Side-chain changes in a minibinder against Paenibacillus 1,4-dihydroxy-6-naphthoate synthase

The target was 1,4-dihydroxy-6-naphthoate synthase from Paenibacillus.

Target sequence: MVKPNLFCKVFIDTEIHQDELLHLINSEISGEVNKLEITNSTLIIEIRKNVEFDSVRSENLSDGFLFYKYYLEIEPFSEVVERDYIKAVADLLKKLWESNIGAVAACDFEDLLPRNSR

Starting binder sequence: DEEEEEVEKKLLEGFREFLREIGKSEEEVLVFVRYFDVAFSLRSPRELLKAVKKGIISAEELIELLAEAAKEVSISRVQEFLDEAIELVKEIR

Folding the sequences together gives this model.
């Protein structure tokens, strides 16, 4: 039986500070915070600064998300049901988009995630 | 994981050199390196296929690049990642 790869990276385009981003993310997932890591019963999220951040490339390239200011590293917390984990990631993306924060997910299950159709 | 990070750094240095030698622009080199880093960190070689789909690198160029890298890597998890990537690229060729 082959288990799917559930690791996910979400690139974040925002001008807000990482502490504010952390608070926004945790308003959605209501987890335990340790520095820039948030954990709840479903997933573990870590906020990272993108060392390749480049605002000009982020605006001018079709692949500009690779140069966004932050990214999240997301993985399932424990043996959660796959459907529940994917839904939690999807809900987080929607929360970010509702807050006018650009978010692009990179993972093996991208086809199961919502698209930012705004 | 420090060992894998050091191996990735060496791989990326070699990738930059290879891509420059075959005439890629600095922008193309940067974008490829970013796609590789994403794919590697996720343990998902599928993300690397995006570089081929976007026209940054051809399938044949990528196979050659990854095959040369795989010969120089001793860590089995990294070697498995590179081998899986090669097989995926062959499927879209």
């Amino acid at each position: 039986m082959v288990k799917p790869n559930l690791f996910c990276k979400v690139f974040i385009d925002t001008e807000i500070h990482q502490d504010e981003l952390l608070h926004l993310i945790n308003s959605e997932i209501s987890g335990e915070v340790n520095k820039l890591e948030i954990t709840n019963s479903t997933l573990i999220i870590e906020i990272r600064k993108n060392v390749e951040f480049d605002s000009v490339r982020s605006e001018n390239l079709s692949d500009g998300f690779l140069f966004y200011k932050y990214y999240l590293e997301i993985e399932p917390f424990s043996e959660v049901v796959e459907r529940d984990y994917i839904k939690a990631v999807a809900d987080l993306l929607k929360k970010l988009w509702e807050s006018n924060i650009g978010a692009v997910a990179a993972c093996d299950f991208e086809d199961l995630l919502p698209r930012n159709s705004r | 994981d420090e060992e894998e990070e050091e191996v990735e750094k060496k791989l990326l240095e070699g990738f930059r050199e290879f891509l420059r030698e075959i005439g890629k622009s600095e922008e193309e080199v940067l974008v490829f390196v970013r796609y590789f880093d994403v794919a590697f960190s996720l343990r998902s070689p599928r993300e690397l296929l995006k570089a081929v789909k976007k026209g940054i690198i051809s399938a044949e160029e990528l196979i050659e690049l990854l095959a040369e890298a795989a010969k120089e890597v001793s860590i089995s998890r990294v070697q498995e990642f590179l081998d899986e990537a090669i097989e995926l690229v062959k499927e879209i060729r």

All structures and binding outcomes described here came from computation, and none was measured.

1. The change R46Y replaced an arginine in the binder's helix 3 that only grazed target D108. Affinity was expected to stay about the same, and the starting sequence remained the working design. The tyrosine was just as marginal a neighbour of D108, which suggested that the positive charge had contributed little at this stage.

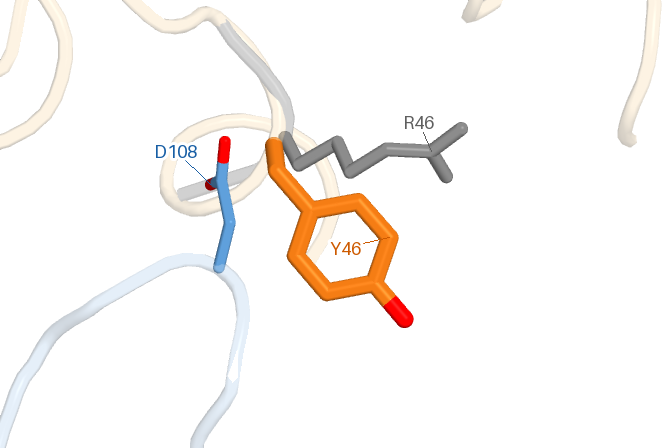
R46Y beside target D108, with the old side chain in gray, the new one in orange and target residues in blue. Throughout, dashed lines are the polar contacts of just the one model drawn; the text counts only contacts that most of the models share.

2. This variant combined Y35R, R43L and R46K. In helix 2, binder Y35 had hydrogen-bonded to target D63 and lain against D63 and L66. The loop residue R43 had bonded through its backbone to target N5, while R46 had brushed D108. The variant was expected to be a much weaker binder and was set aside. It could not be placed reliably on the target, so its contacts were unknown. Losing the tyrosine, which offered both a ring for packing and a hydroxyl for bonding, was a plausible cause, but the changes were not separated.

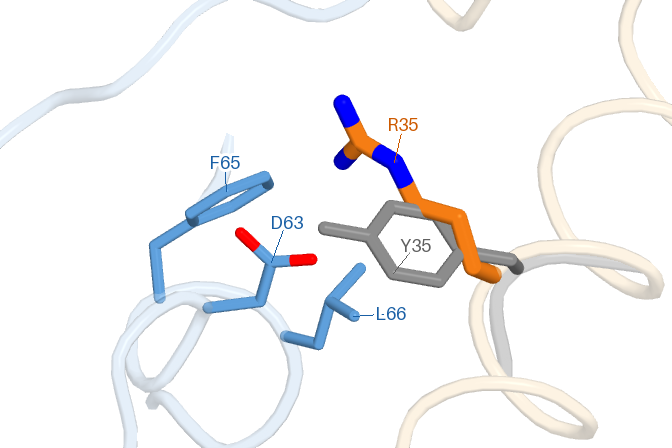
Y35R with target D63, F65 and L66.

3. E47V removed a helix 3 glutamate that had rested on target A106 and hydrogen-bonded to the backbone of C107, close to the acidic D108 and E110. The change was expected to enhance affinity, and it entered the working design. The valine packed against C107 without the hydrogen bond. Relief of repulsion between like charges probably outweighed that loss, with the small nonpolar side chain preserving some contact.

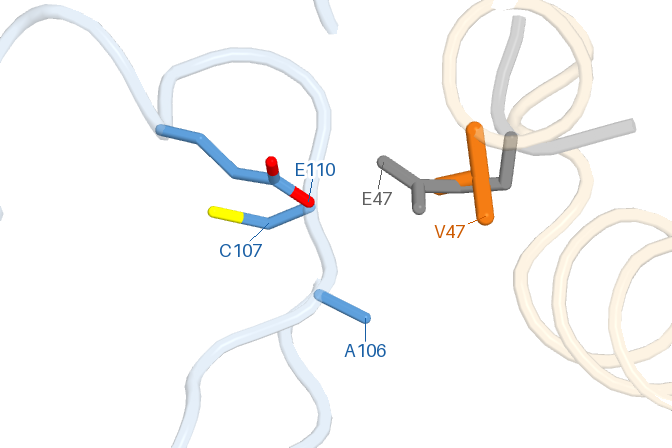
E47V with target A106, C107 and E110.

4. E91K reversed the charge of a helix 5 residue that had no lasting contact with the target. No appreciable shift in affinity was expected, and the working design kept E91. The lysine likewise found no regular partner, so the sign of the charge here seemed to matter little.

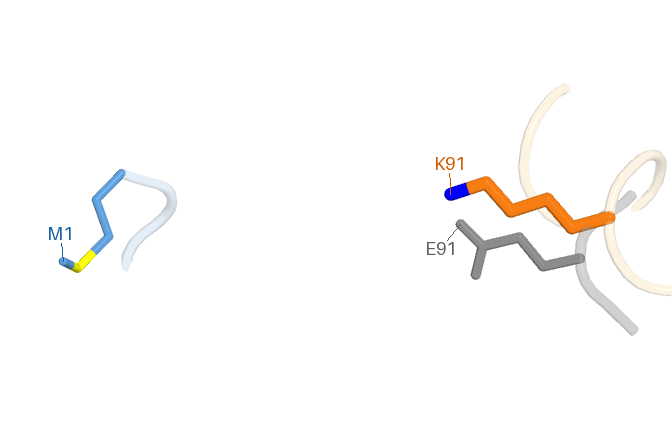
E91K with target M1.

5. L30D, S44V and E91P were made together. Binder L30, in helix 2, had packed against target R57 and F67, the loop residue S44 had hydrogen-bonded to target D108, and E91 had made no persistent contact. A large reduction in affinity was expected, and none of the changes was kept. No dependable model of the complex emerged. Each change carried a possible cost: aspartate put a charge by an aromatic ring, valine lacked the serine hydroxyl, and proline could disturb helix 5. The variant did not show which mattered most.

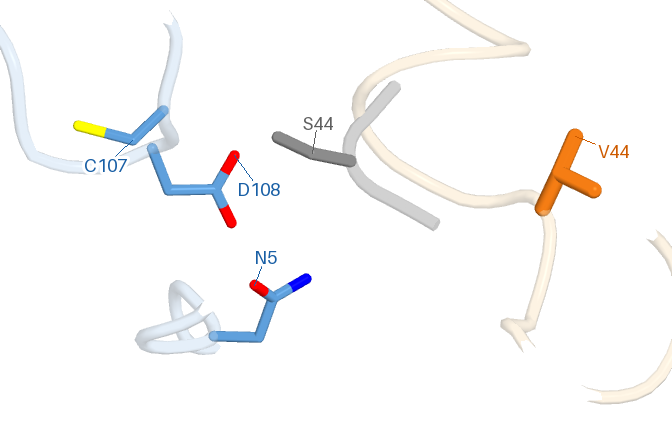
S44V with target N5, C107 and D108, the variant superimposed on the earlier design's pose.

6. In helix 3, K50R exchanged a lysine that had lain against target E110 and formed a salt bridge with it. The variant was expected to bind about as strongly as the working design, which retained K50. Arginine preserved the salt bridge and added a hydrogen bond to the backbone of target A105, although the packing against E110 was gone. Either cation apparently served this acidic patch.

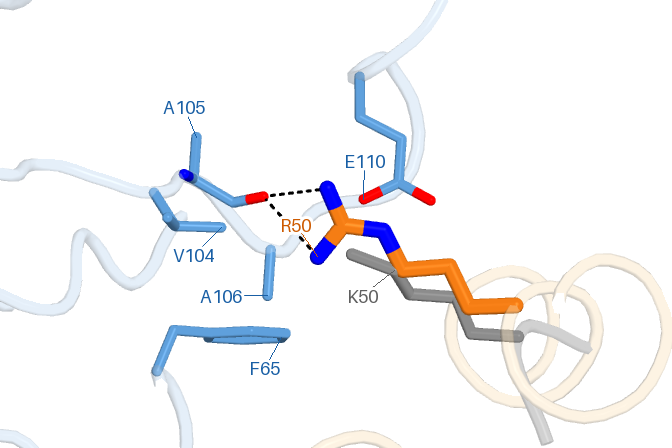
K50R with target F65, V104, A105, A106 and E110.

7. S44H placed a histidine in the loop between helices 2 and 3, where the serine had hydrogen-bonded to target D108. This change was expected to reduce affinity sharply, and serine stayed. The binding arrangement was too uncertain for contacts to be assigned. The position may have needed a small polar side chain, a reading consistent with the earlier variant containing S44V, although only histidine was tested alone.

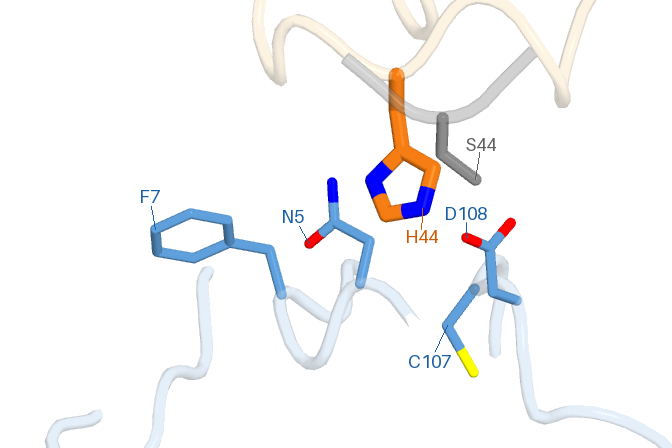
S44H with target N5, F7, C107 and D108.

8. S41D altered a helix 2 serine that had hydrogen-bonded to target K9. Expected affinity was essentially unchanged, and the change was not carried forward. The aspartate formed a salt bridge with K9 but also sat near target E73. Attraction to one neighbour and repulsion from the other may have cancelled, since a new charge responds to all the charges around it.

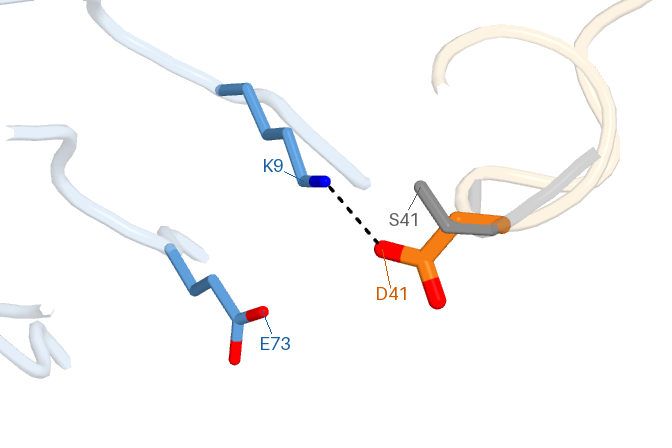
S41D with target K9 and E73.

9. L30I substituted an isomer for the helix 2 leucine that had leaned on target R57 and F67. The variant was expected to be a stronger binder and became the working design, now carrying E47V and L30I. Isoleucine touched the same residues, so the contacts did not explain the gain. Branching nearer the backbone may have given a closer fit.

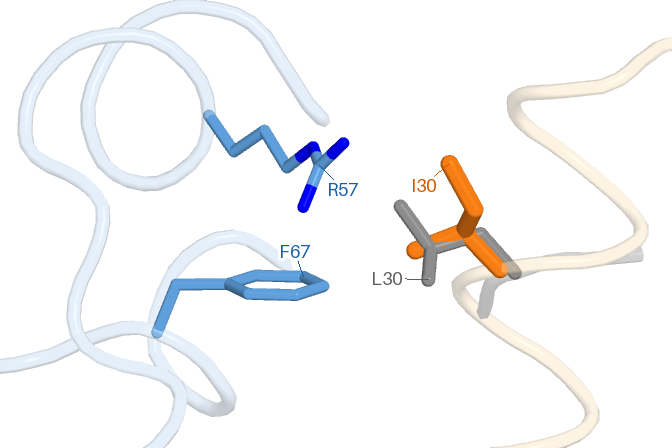
L30I with target R57 and F67.

10. The next variant contained E27D, E28D and R43G. In helix 2, E27 had packed against target L61 and E28 had lacked a steady partner, while the backbone of loop residue R43 had bonded to target N5. Together the changes were expected to enhance affinity, and all three joined the working design. D27 still met L61, D28 remained free, and G43 kept the backbone bond, which therefore did not require an arginine side chain. Binder S44 also gained a hydrogen bond to N5. Glycine may have let the loop settle differently, but no change could be credited individually.

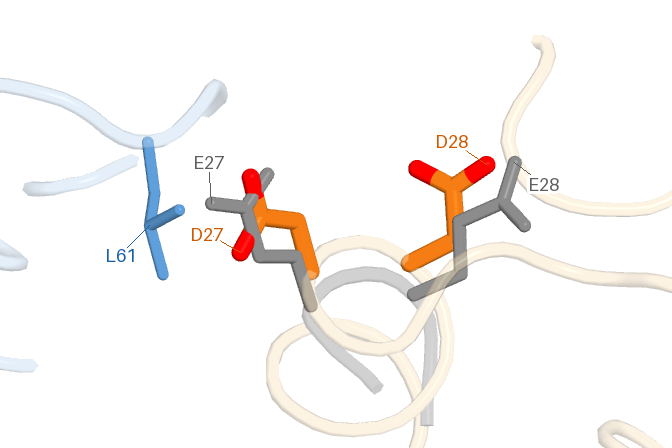
E27D and E28D with target L61.

11. R93Q changed the binder's C-terminal residue, which had made no sustained contact with the target. The variant was expected to be neither a stronger nor a weaker binder, and R93 was retained. Glutamine also stayed clear of the target, and that distance probably accounted for the indifference.

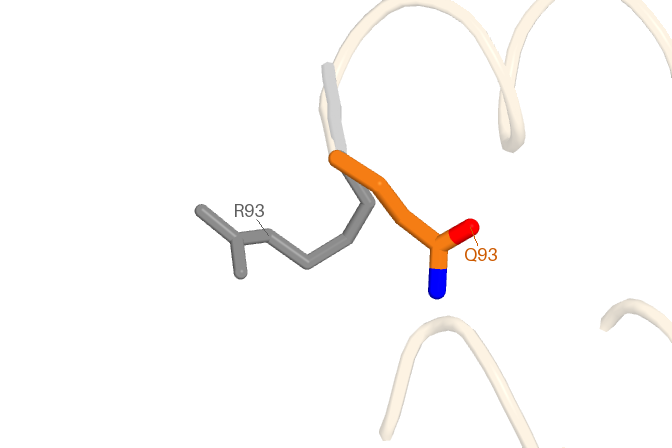
R93Q, with no target residue near enough to be drawn.

12. L42F enlarged the residue at the end of helix 2, where leucine had nestled against target F7, C8 and K9 and bonded through its backbone to N5. A much weaker binder was expected, and the working design kept leucine. Phenylalanine held on to N5, F7 and K9 but touched C107 in place of C8. Elsewhere, binder S44 lost its bond to N5 and V47 its packing on target A106, although R34 gained a hydrogen bond to target N50. The ring was probably too bulky for the site and displaced its neighbours.

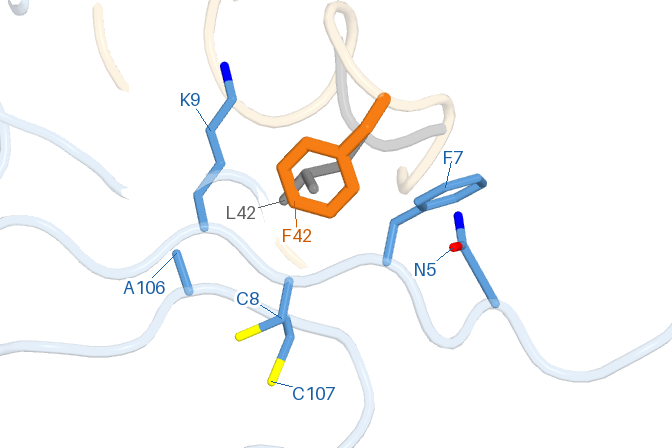
L42F with target N5, F7, C8, K9, A106 and C107.

13. D27P introduced proline early in helix 2, where the aspartate had rested against target L61. The change was expected to leave affinity much as it was, and D27 remained. Proline also lay against L61, and binder R34 gained a hydrogen bond to target N50 without evident benefit. Glutamate, aspartate and proline had all reached L61, which suggested that this contact did not depend on charge.

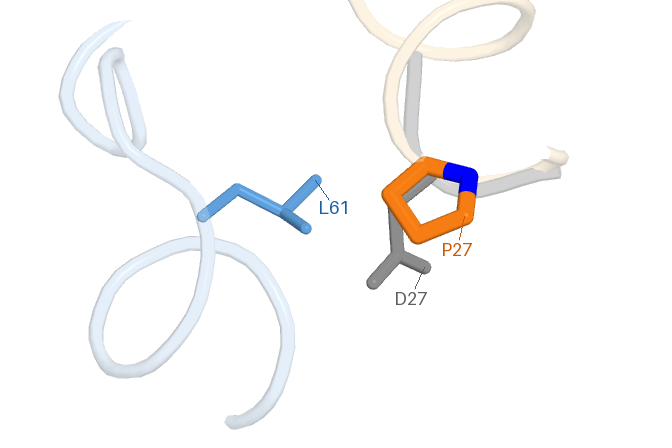
D27P with target L61.

14. R34F replaced a helix 2 arginine that had stretched across target E52, L66 and F67 and hydrogen-bonded to the backbone of L66. It was expected to reduce affinity greatly and was not adopted. Phenylalanine touched the same residues but lost the hydrogen bond, and binder V38 no longer packed against target F11. Covering this surface was apparently insufficient. Arginine also supplied a hydrogen-bond donor and a positive charge near E52, and the ring offered neither.

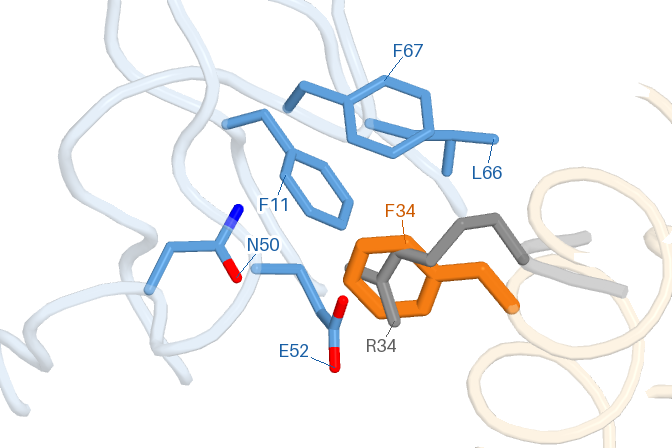
R34F with target F11, N50, E52, L66 and F67.

15. V31I was combined with E84D and E87L. Binder V31, in helix 2, had packed against target L61, whereas neither glutamate in helix 5 had engaged the target consistently. The combination was expected to enhance affinity, and the variant became the working design. I31 stayed on L61, D84 packed against target V2, and L87 skimmed it. Binder L88 now met V2 as well, and R46 hydrogen-bonded to its backbone. The gain may have come from extending the interface to the target's N-terminus, from fuller packing at L61, or from both.

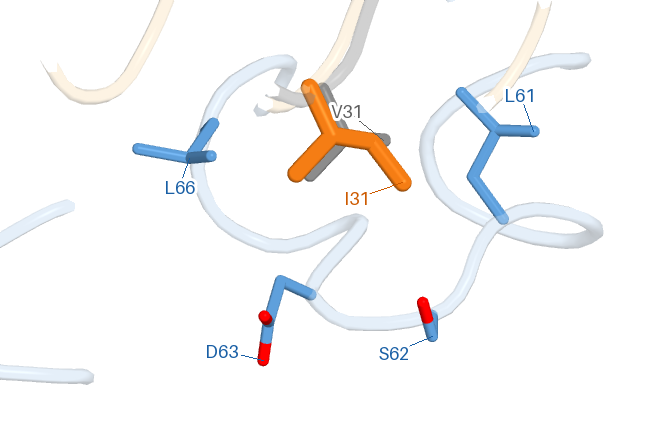
V31I with target L61, S62, D63 and L66.

16. K54R exchanged a helix 3 lysine that had packed against target D63 and formed a salt bridge with it. Comparable affinity was expected, and the working design kept K54. Arginine reproduced both interactions, so, as at position 50, the two cations seemed interchangeable.

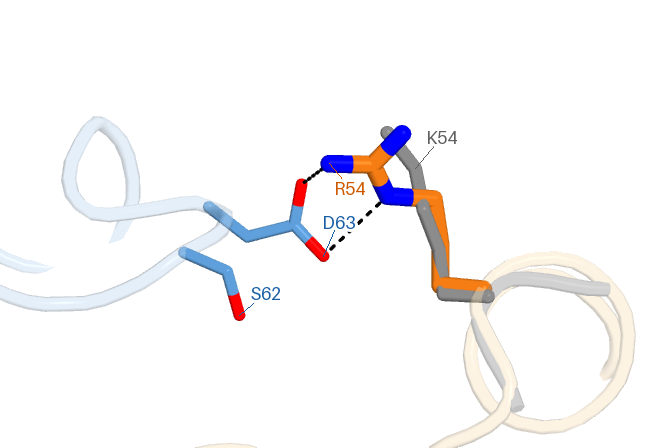
K54R with target S62 and D63.

The best design was variant 15, which carried E27D, E28D, L30I, V31I, R43G, E47V, E84D and E87L. It was expected to be a much stronger binder than the starting design, and its interface was predicted with confidence.

Final binder sequence: DEEEEEVEKKLLEGFREFLREIGKSEDDVIIFVRYFDVAFSLGSPRVLLKAVKKGIISAEELIELLAEAAKEVSISRVQEFLDDAILLVKEIR

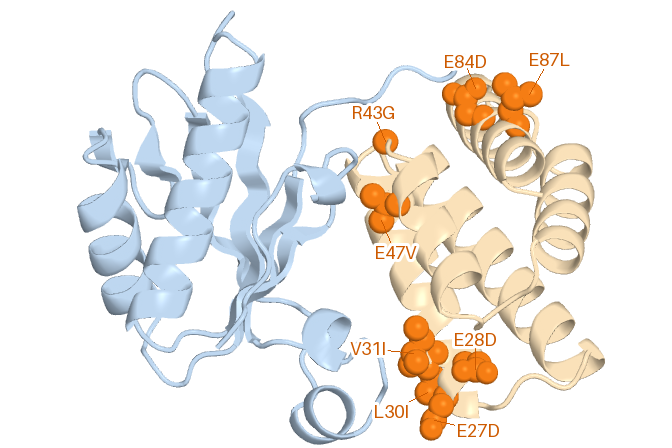
The whole final complex, with the target in pale blue, the binder in pale orange and the side chains that differ from the start as orange spheres.

The predictions favored an interface carried by binder helix 2, the following loop and helix 3. In helix 2, they favored isoleucine at 30 against target R57 and F67, arginine at 34 to bond to the L66 backbone, and leucine at 42 against F7, C8 and K9. The best design also set I31 on target L61, Y35 on D63, F65 and L66, and V38 on F11, although none of these was tested alone. In the loop, the backbone at 43 and a small polar serine at 44 engaged target N5. In helix 3, the predictions favored uncharged valine at 47 and accepted lysine or arginine at 50 and 54, opposite target E110 and D63. Contacts from binder R46, D84 and L88 to target V2 accompanied a further predicted gain. The predictions argued against an acid at 47, histidine at 44 and phenylalanine at 34 or 42, and, less certainly, against aspartate at 30, arginine at 35 and valine at 44.